# Designing a minibinder for the amidase AmpD

The target was AmpD from Desulfovibrionaceae, an N-acetylmuramyl-L-alanine amidase and negative regulator of AmpC.

Target sequence: MALQVDMVVVHCSDSTWGDAAVIDQWHKERKWKGIGYHGVILNGLRTSHGEYDPTIDGLLESGRPLDEIGAHCKGYNSRSVGICMIGRDHFTESQHEALVRNLMDLLRHFKLDPDAVYGHYELDDHKTCPNMDMDLIREKLWEMWA

Starting binder: NLMFFAMRALQSRKNSKEVKKRFKEIGGFSEKELKKIYKFIIRNRREIRKKAEEFFKKNPKFDPKSEKDVKKFFKYILKETLKLMKKEKKKR

Backbone model:
């Protein structure tokens, strides 16, 4: 059964490092099925002790297939795609560029518009995730929307 | 662009106090009710955008500097939001 997507939800990892494989491990350690996001945007640091790698700063890694229901936003999982930014309250320029680019791709794919993009905090009163001003993100998407 | 500014006025978190204040003046809602109404508005952006589009189509001479016109806009949005909230409740 295909996931019927009418929302894209942006998250952060609440870490200063990581990637899709690490998030999958963290979610399994919490007794979850594995990664709940559909995509992860890296910041250049895969491990806490490694060196910054600019070739993966802004890299999109796959999580769950886009046609599977995620586990990232209570009450919205069955109608949304979840994209996670590696970070807590600071994100690189490459990550911002990658986020906007990948959001545009998702919106085109699902035939949505920038008003379908939400931050987790907009849908859950107990969250600040992704610690980004989603009004500004939607404004940028609208500027690019021709 | 009038639509862009209208949507920002309704759905930007920095404007939440002003939106709730205007709704309270229209309908006399409790704080709990105002929070619920506002939450619906910010969580249903596309549906609310459609209602704003309908309003401006019906009100082509809308003046954003006219308090009368701005009050008319907020009354329309509140009415349409309450209707949408009733529809969602029935779907549960």
């Amino acid at each position: 059964m295909a996931l019927q997507v009418d929302m894209v939800v942006v998250h952060c990892s609440d870490s200063t490092w990581g990637d899709a494989a690490v998030i999958d491990q963290w979610h399994k350690e919490r007794k979850w099925k594995g990664i709940g996001y559909h995509g992860v945007i890296l910041n250049g640091l895969r491990t806490s002790h490694g060196e910054y790698d600019p070739t993966i700063d802004g890299l999109l890694e796959s999580g769950r297939p886009l046609d599977e229901i995620g586990a990232h936003c209570k009450g919205y999982n069955s109608r949304s795609v979840g994209i996670c930014m590696i970070g807590r309250d600071h994100f690189t320029e490459s990550q911002h560029e990658a986020l906007v680019r990948n959001l545009m791709d998702l919106l085109r794919h699902f035939k949505l518009d920038p008003d379908a993009v939400y931050g987790h905090y907009e849908l859950d009163d107990h969250k600040t995730c992704p610690n980004m001003d989603m009004d500004l993100i939607r404004e940028k998407l609208w500027e690019m929307w021709a | 662009n009038l639509m862009f500014f209208a949507m920002r006025a309704l759905q930007s978190r920095k404007n939440s106090k002003e939106v709730k204040k205007r709704f309270k003046e229209i309908g006399g809602f409790s704080e709990k009710e105002l929070k619920k109404i506002y939450k619906f508005i910010i969580r249903n952006r596309r549906e609310i955008r459609k209602k704003a589009e309908e309003f401006f189509k019906k009100n082509p001479k809308f003046d954003p500097k006219s308090e009368k016109d701005v009050k008319k806009f907020f009354k329309y949005i509140l009415k349409e939001t309450l209707k949408l909230m009733k529809k969602e409740k029935k779907k549960r």

Every structure and binding effect here came from computation, not from measurement.

## 1. R13K

The bottom line on R13K was that predicted binding stayed about the same. Arg13, in the binder's second helix, had only grazed the target's Tyr121 and Asp135. Lysine kept the positive charge and packed against Tyr121. Elsewhere, the binder's Phe4 met the target's Trp142, while its Lys14 and Arg45 gained salt bridges to Asp133 and Asp115. The extra contacts brought no clear gain, so the starting binder remained the reference, the design to beat.

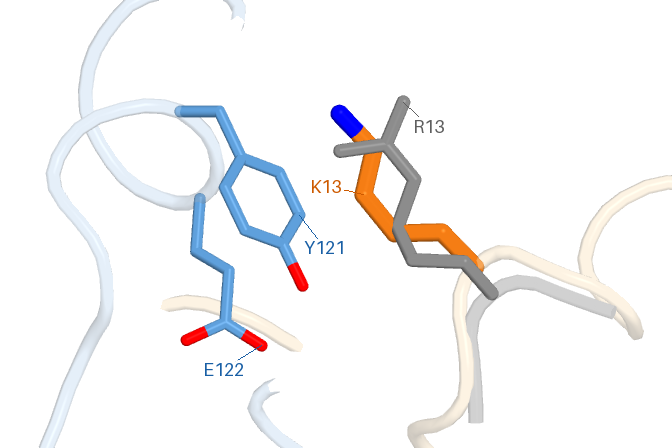
R13K near the target's Tyr121 and Glu122, with the old side chain in gray, the new one in orange and target residues in blue. Throughout, dashed lines are the polar contacts of just the one model drawn; the discussion ignores those that don't recur across predictions.

## 2. K39T/R49D

Once K39T/R49D was in the sequence, predicted affinity was far lower. Lys39, in the binder's third helix, had formed a salt bridge with the target's Asp125. Arg49, in the fourth, had paired with Asp115 and lain against Trp142. The variant could not be placed reliably on the target. Removing positive charges and bringing an aspartate toward an acidic patch probably hurt, though we could not divide the blame.

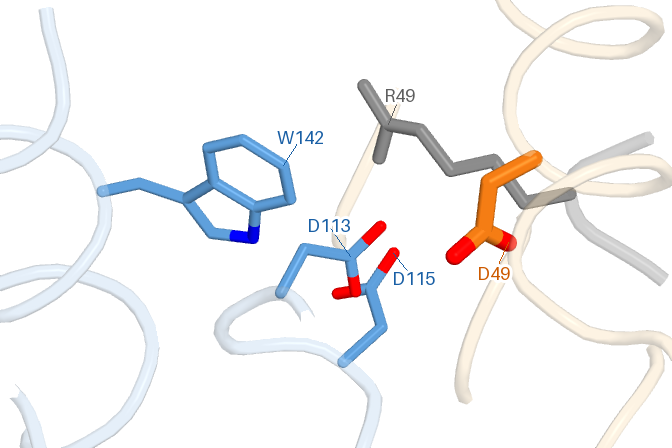
R49D with the target's Asp113, Asp115 and Trp142.

## 3. R13H/R49E

For the R13H/R49E variant, the computed strength of binding shrank sharply, and no dependable arrangement emerged. The binder's Arg13 had been only lightly engaged, which made position 49 the likelier culprit. Glutamate reaches farther than aspartate, but it would still offer a negative charge to the target's Asp115.

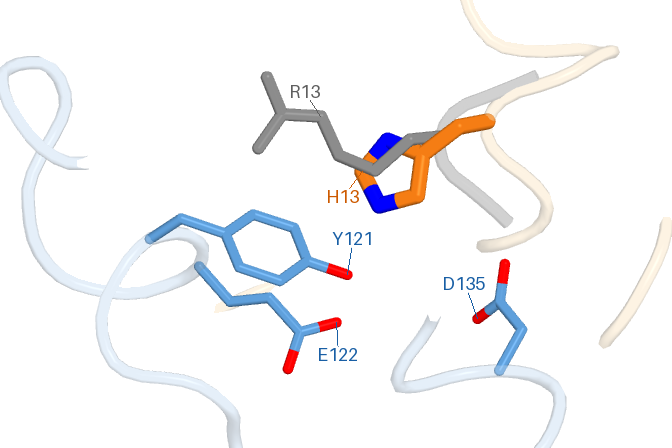
R13H near the target's Tyr121, Glu122 and Asp135, with the variant laid onto the earlier design's pose.

## 4. R13N/K39R

R13N/K39R had little effect on predicted binding. The binder's Asn13 hydrogen-bonded to the target's Glu122 and Asp135, and Arg39 preserved the salt bridge to Asp125. Hydrogen bonds at an exposed surface must compete with water, which may be why the new ones bought so little. We kept the reference.

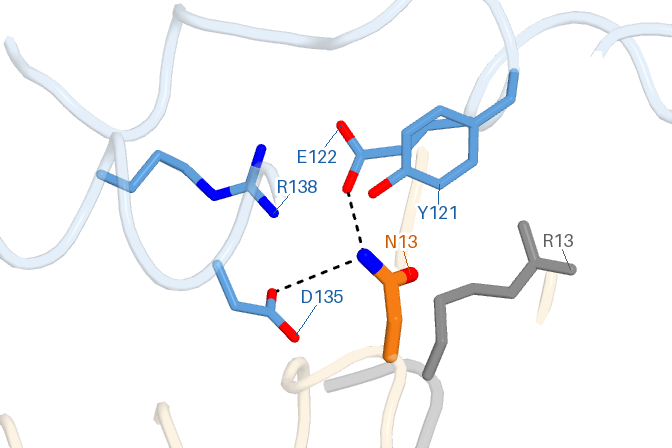
R13N among the target's Tyr121, Glu122, Asp135 and Arg138.

## 5. K21R/K86E

Set against the reference, K21R/K86E came out roughly equivalent in predicted binding. These positions, in the binder's second and fifth helices, made no lasting contact with the target before or after, although the binder's Arg49 gained a salt bridge to Asp113. Even a charge reversal seemed tolerable away from the interface. Neither mutation was kept.

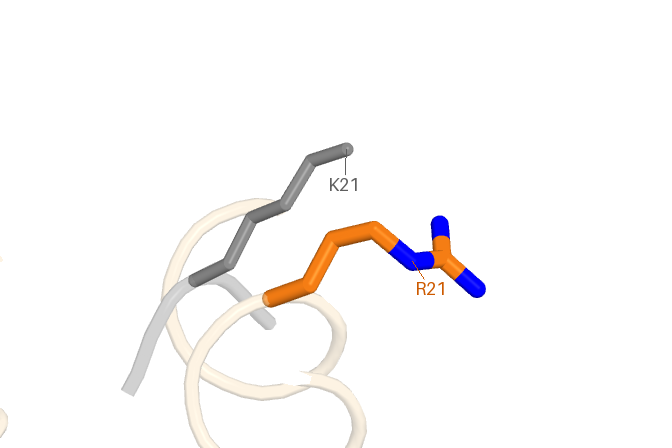
K21R, with no target residue close enough to be drawn.

## 6. R45W/R49F

With R45W/R49F swapped in, the design was predicted to be a far weaker binder, with no trustworthy placement. Arg45, in the binder's fourth helix, had packed against the target's Asp115, Tyr118 and Arg138, formed a salt bridge with Glu122 and made a backbone hydrogen bond with Tyr118. Aromatic rings can pack well, but neither could replace the charge pairing of these arginines.

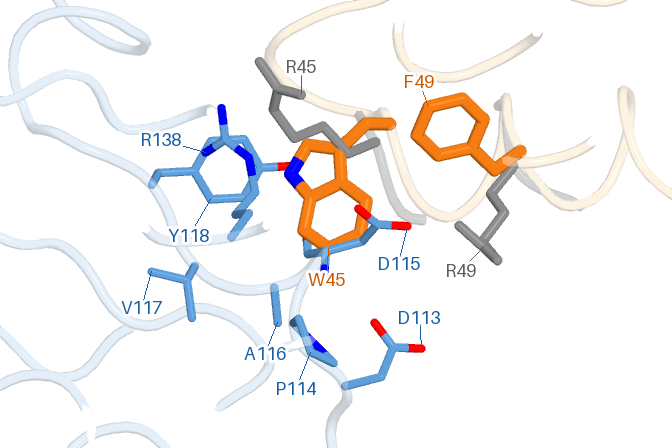
R45W/R49F laid onto the earlier design's pose, near target residues including Asp115, Tyr118 and Arg138.

## 7. S12E/R46K

The bottom line on S12E/R46K was much poorer predicted binding, and the complex became uncertain. Ser12, in a binder loop, had hydrogen-bonded to the target's Asp135, which glutamate might repel. Arg46, in the fourth helix, had paired with Asp113 and packed against Asp115 and Ala116. Lysine kept the charge but lacked arginine's broad, flat tip. Either change could have contributed.

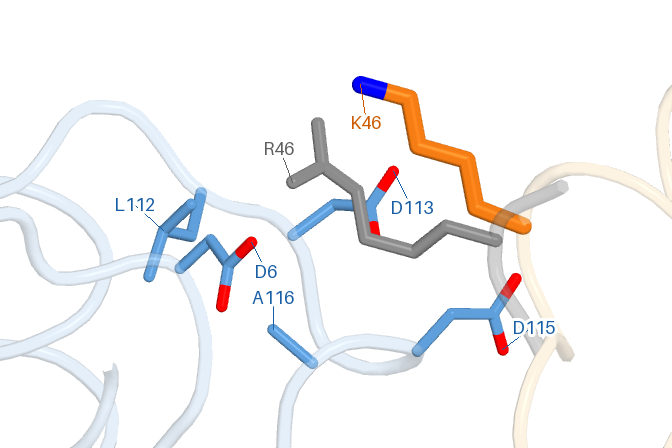
R46K with the target's Asp6, Leu112, Asp113, Asp115 and Ala116.

## 8. I42T

Once I42T was in place, predicted affinity was higher. Ile42, in the binder's third helix, had brushed the target's Tyr118 and Glu122, whereas threonine brushed only Tyr118. The binder's Arg46 also began packing against Asp113. A smaller, more polar side chain may have suited this charged neighborhood, though such light contacts could not establish the cause. This design became the reference.

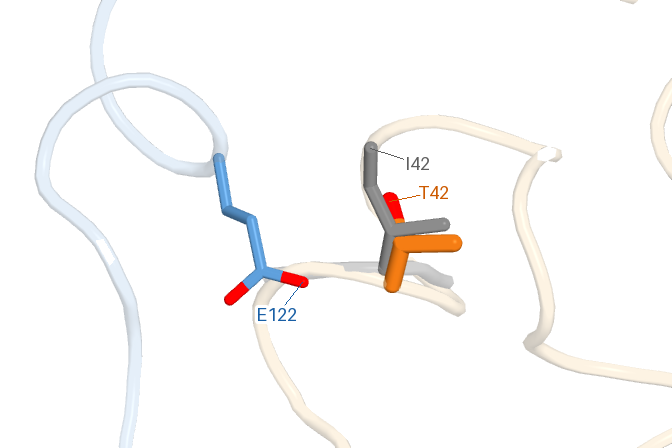
I42T beside the target's Glu122.

## 9. Q11Y/T42F

For the Q11Y/T42F variant, modelled binding fell steeply, leaving no convincing fit. Gln11, in the binder's first helix, had only skimmed the target's Asp135, as Thr42 had skimmed Tyr118. Light contact need not mean spare room, and one or both of the new rings may have crowded the interface.

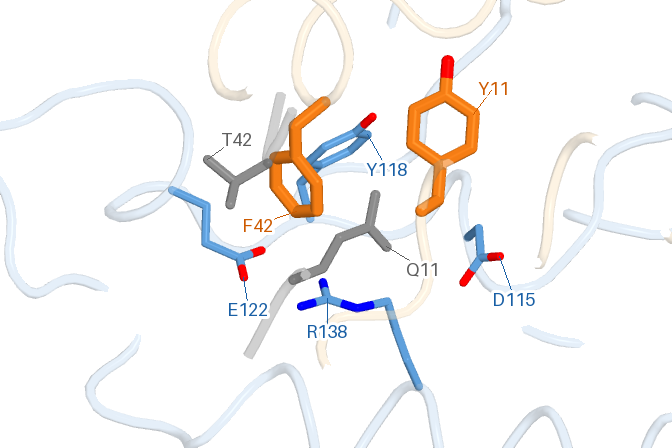
Q11Y/T42F with the target's Asp115, Tyr118, Glu122 and Arg138.

## 10. Y38H

Y38H left predicted binding essentially unchanged. Neither tyrosine nor histidine at this spot in the binder's third helix held any steady contact with the target. The binder's Phe4 gained packing on Trp142 and its Lys14 a salt bridge to Asp133, again without clear benefit. The I42T design stayed the reference.

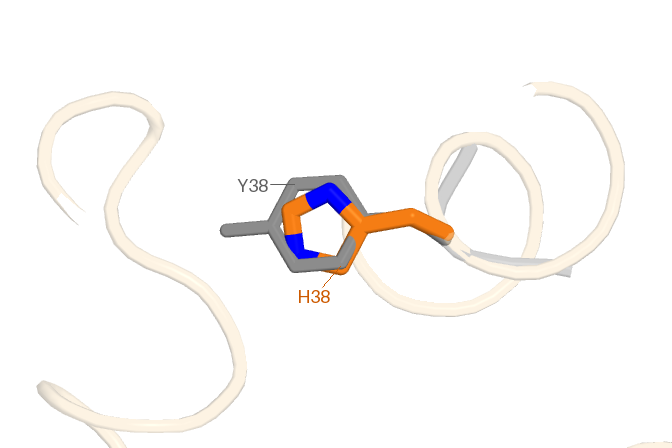
Y38H, with no target residue near enough to appear.

## 11. R45M

Compared with the reference, R45M was far worse in predicted binding, and its position on the target was unresolved. Here we had the binder's Arg45 changed alone. Methionine offered a long, flexible chain for packing against the target's Tyr118, but no charge for Glu122 or nearby Asp115. Arginine's charged, hydrogen-bonding tip therefore seemed to matter, even with the target's like-charged Arg138 close by.

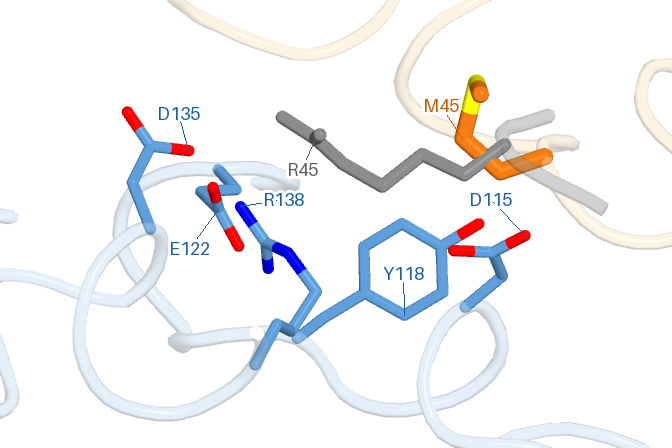
R45M among the target's Asp115, Tyr118, Glu122, Asp135 and Arg138.

## 12. R46K/R49K

Swapping in R46K/R49K gave a much weaker predicted binder. The binder's Arg46 had packed along the target's Leu112, Asp113, Asp115 and Ala116 and paired with Asp113. Lys46 gave that up for a salt bridge to Asp6. Lys49 paired with Asp113 and Asp115 but lost the packing on Trp142, while the binder's Phe4 shifted from Glu139 to Trp142. Both positive charges had survived, which suggested that arginine's shape mattered too.

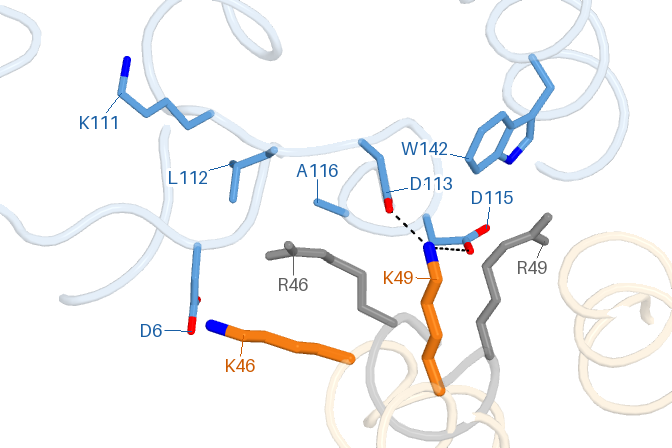
R46K/R49K near target residues including Asp6, Asp113, Asp115 and Trp142.

## 13. M3I/K20L

The bottom line on M3I/K20L was improved predicted binding. Neither position, in the binder's first and second helices, touched the target steadily before or after, so the contacts did not explain the gain. An effect on the binder's own fold was possible, but only a guess. Both mutations joined I42T in the new reference.

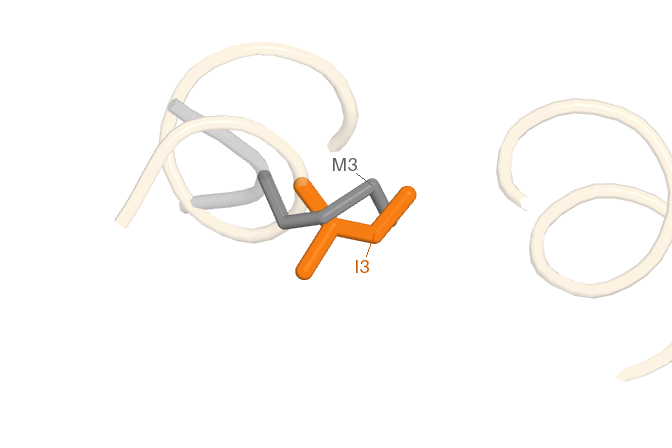
M3I, with no target residue within drawing range.

## 14. Q11S/S16R

Once Q11S/S16R was added, affinity was expected to be higher. The binder's Ser11 grazed the target's Asp135 as glutamine had, and position 16, in the second helix, still had no steady contact.

The differences lay elsewhere. The binder's Arg8, in the first helix, already paired with the target's Glu139, and now added a salt bridge to Asp133 and packing on Asp135. The binder's Arg13 gained a hydrogen bond to the backbone of Tyr121. Meanwhile its Ser12 and Arg13 lost hydrogen bonds to Asp135, and its Arg45 lost the bridge to Glu122. This resettling may have produced the gain, but neither mutation could be credited alone. Both were carried into the reference.

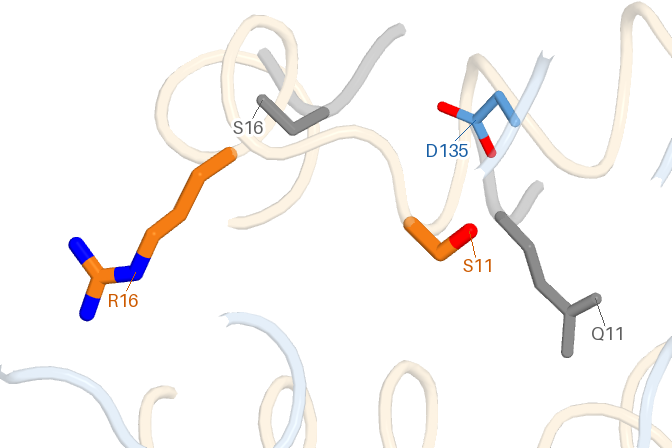
Q11S/S16R with the target's Asp135.

## 15. S12R/R49P

For the S12R/R49P variant, predicted binding dropped drastically, and no reliable complex was found. The binder's Ser12 had by now been only lightly touching the target's Asp135, and arginine there might have offered a useful charge or too much bulk. Proline at 49 removed the side chain that engaged Asp115 and Trp142, and it could also have distorted the fourth helix.

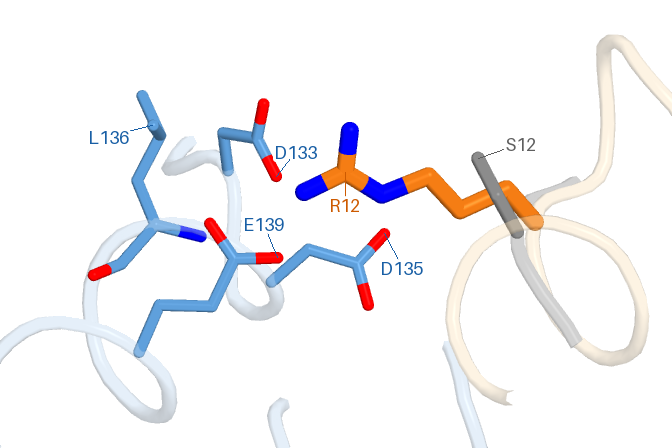
S12R near the target's Asp133, Asp135, Leu136 and Glu139, with the variant laid onto the earlier design's pose.

## 16. R8H/R45E

R8H/R45E greatly weakened predicted binding and left the placement in doubt. Histidine, shorter and mostly neutral, was unlikely to sustain the salt bridges from the binder's Arg8 to the target's Asp133 and Glu139. Glutamate at 45 might have complemented Arg138, but it would also have faced Asp115, which Arg45 had been pairing with.

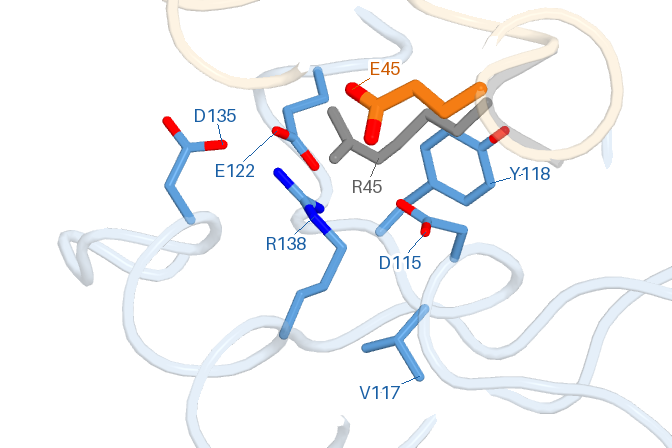
R45E laid onto the earlier design's pose, near target residues including Asp115, Tyr118, Glu122 and Arg138.

## 17. F4Q/R49Y

Next to the reference, F4Q/R49Y was predicted to bind far worse. Phe4, in the binder's first helix, had packed against the target's Glu139 and Trp142, and glutamine retained only Trp142. Tyr49 merely brushed Asp115, with neither the salt bridge nor the Trp142 packing. The binder's Arg8 also let go of Asp133 and Asp135, while its Ser12 and Arg13 regained hydrogen bonds to Asp135. Thinner coverage around Trp142 and the lost charge pairs plausibly explained the decline.

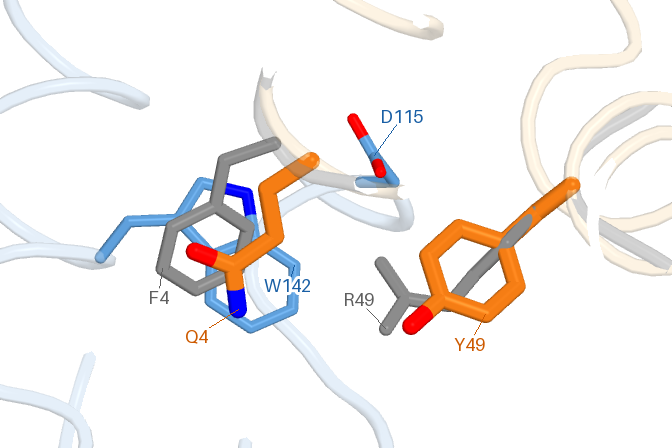
F4Q/R49Y with the target's Asp115 and Trp142, the old binder laid onto the new pose.

## 18. R46K

With R46K swapped in alone, the design ended up a weaker predicted binder. The binder's Lys46 made only glancing contact with the target's Asp113 and Asp115, losing arginine's salt bridge and its packing from Leu112 to Ala116. Positive charge by itself was apparently not enough here. The loss was smaller than in designs 7 and 12, hinting that the accompanying mutations had also hurt, although the references differed.

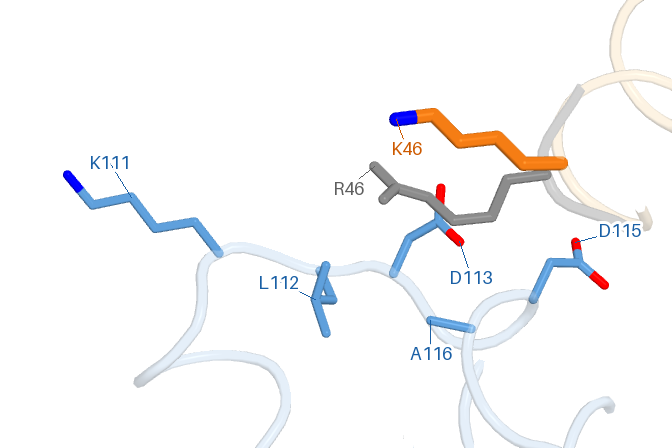
R46K with the target's Lys111, Leu112, Asp113, Asp115 and Ala116.

## 19. R8A/R46I

The bottom line on R8A/R46I was far poorer predicted binding. The binder's Ala8 had no steady hold on the target. Ile46 still packed against Asp113, Asp115 and Ala116 but could not form a salt bridge. The binder's Arg49 picked up Asp113 and its Arg13 traded the Tyr121 hydrogen bond for one to Asp135, while its Arg43 lost a hydrogen bond to the Leu123 backbone. Packing evidently could not make up for the missing charges.

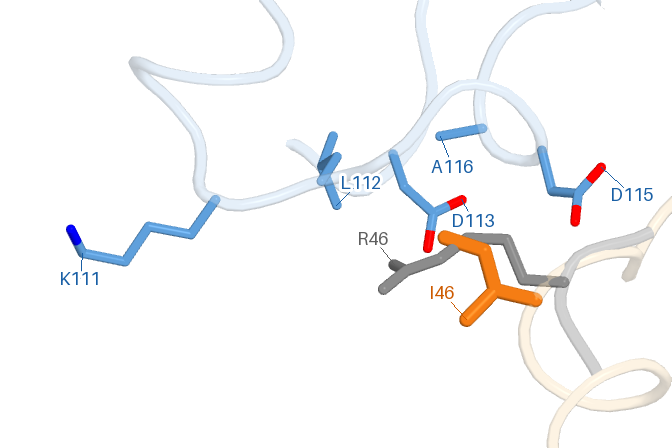
R46I with the target's Lys111, Leu112, Asp113, Asp115 and Ala116.

## What this target wants from a binder

The best design was number 14, carrying M3I/Q11S/S16R/K20L/I42T. It was predicted to bind far better than the starting binder, with a confidently modelled interface.

Final binder: NLIFFAMRALSSRKNRKEVLKRFKEIGGFSEKELKKIYKFITRNRREIRKKAEEFFKKNPKFDPKSEKDVKKFFKYILKETLKLMKKEKKKR

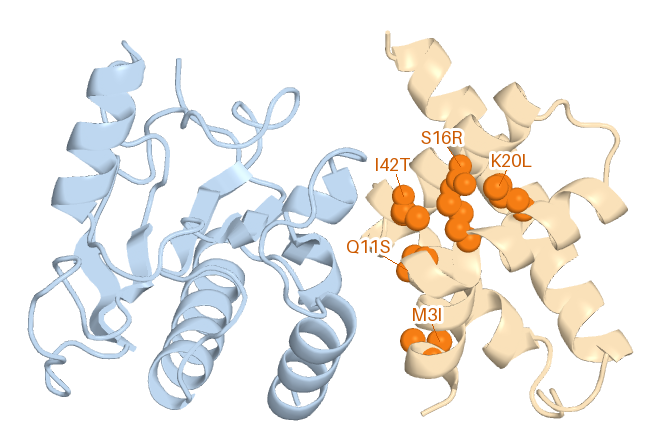
The whole final complex, with the target in pale blue, the binder in pale orange and side chains that differ from the start as orange spheres.

The predictions favored arginines that both paired with this largely acidic surface and packed against it. In the binder's fourth helix, Arg45 engaged the target's Asp115 and Tyr118, Arg46 covered Leu112, Asp113, Asp115 and Ala116, and Arg49 joined Asp115 to Trp142. Single mutations supported arginine at 45 and 46. Every design that replaced Arg49 or Arg8 fared far worse, though each carried another mutation.

In the binder's first helix, Arg8 bridged the target's Asp133 and Glu139, and the ring of Phe4 lay against Glu139 and Trp142. The binder's Arg43, never varied, paired with Asp125 and hydrogen-bonded to Tyr118 and Leu123. Position 13, beside Tyr121, appeared more forgiving, accepting lysine or asparagine in early designs.

The predicted gains all came from the margins of the interface or beyond it, including designs with small polar residues at binder positions 42 and 11. The predictions argued against bulky rings at that pair of positions, and against trading the central arginines for acidic residues, hydrophobic residues or even lysine.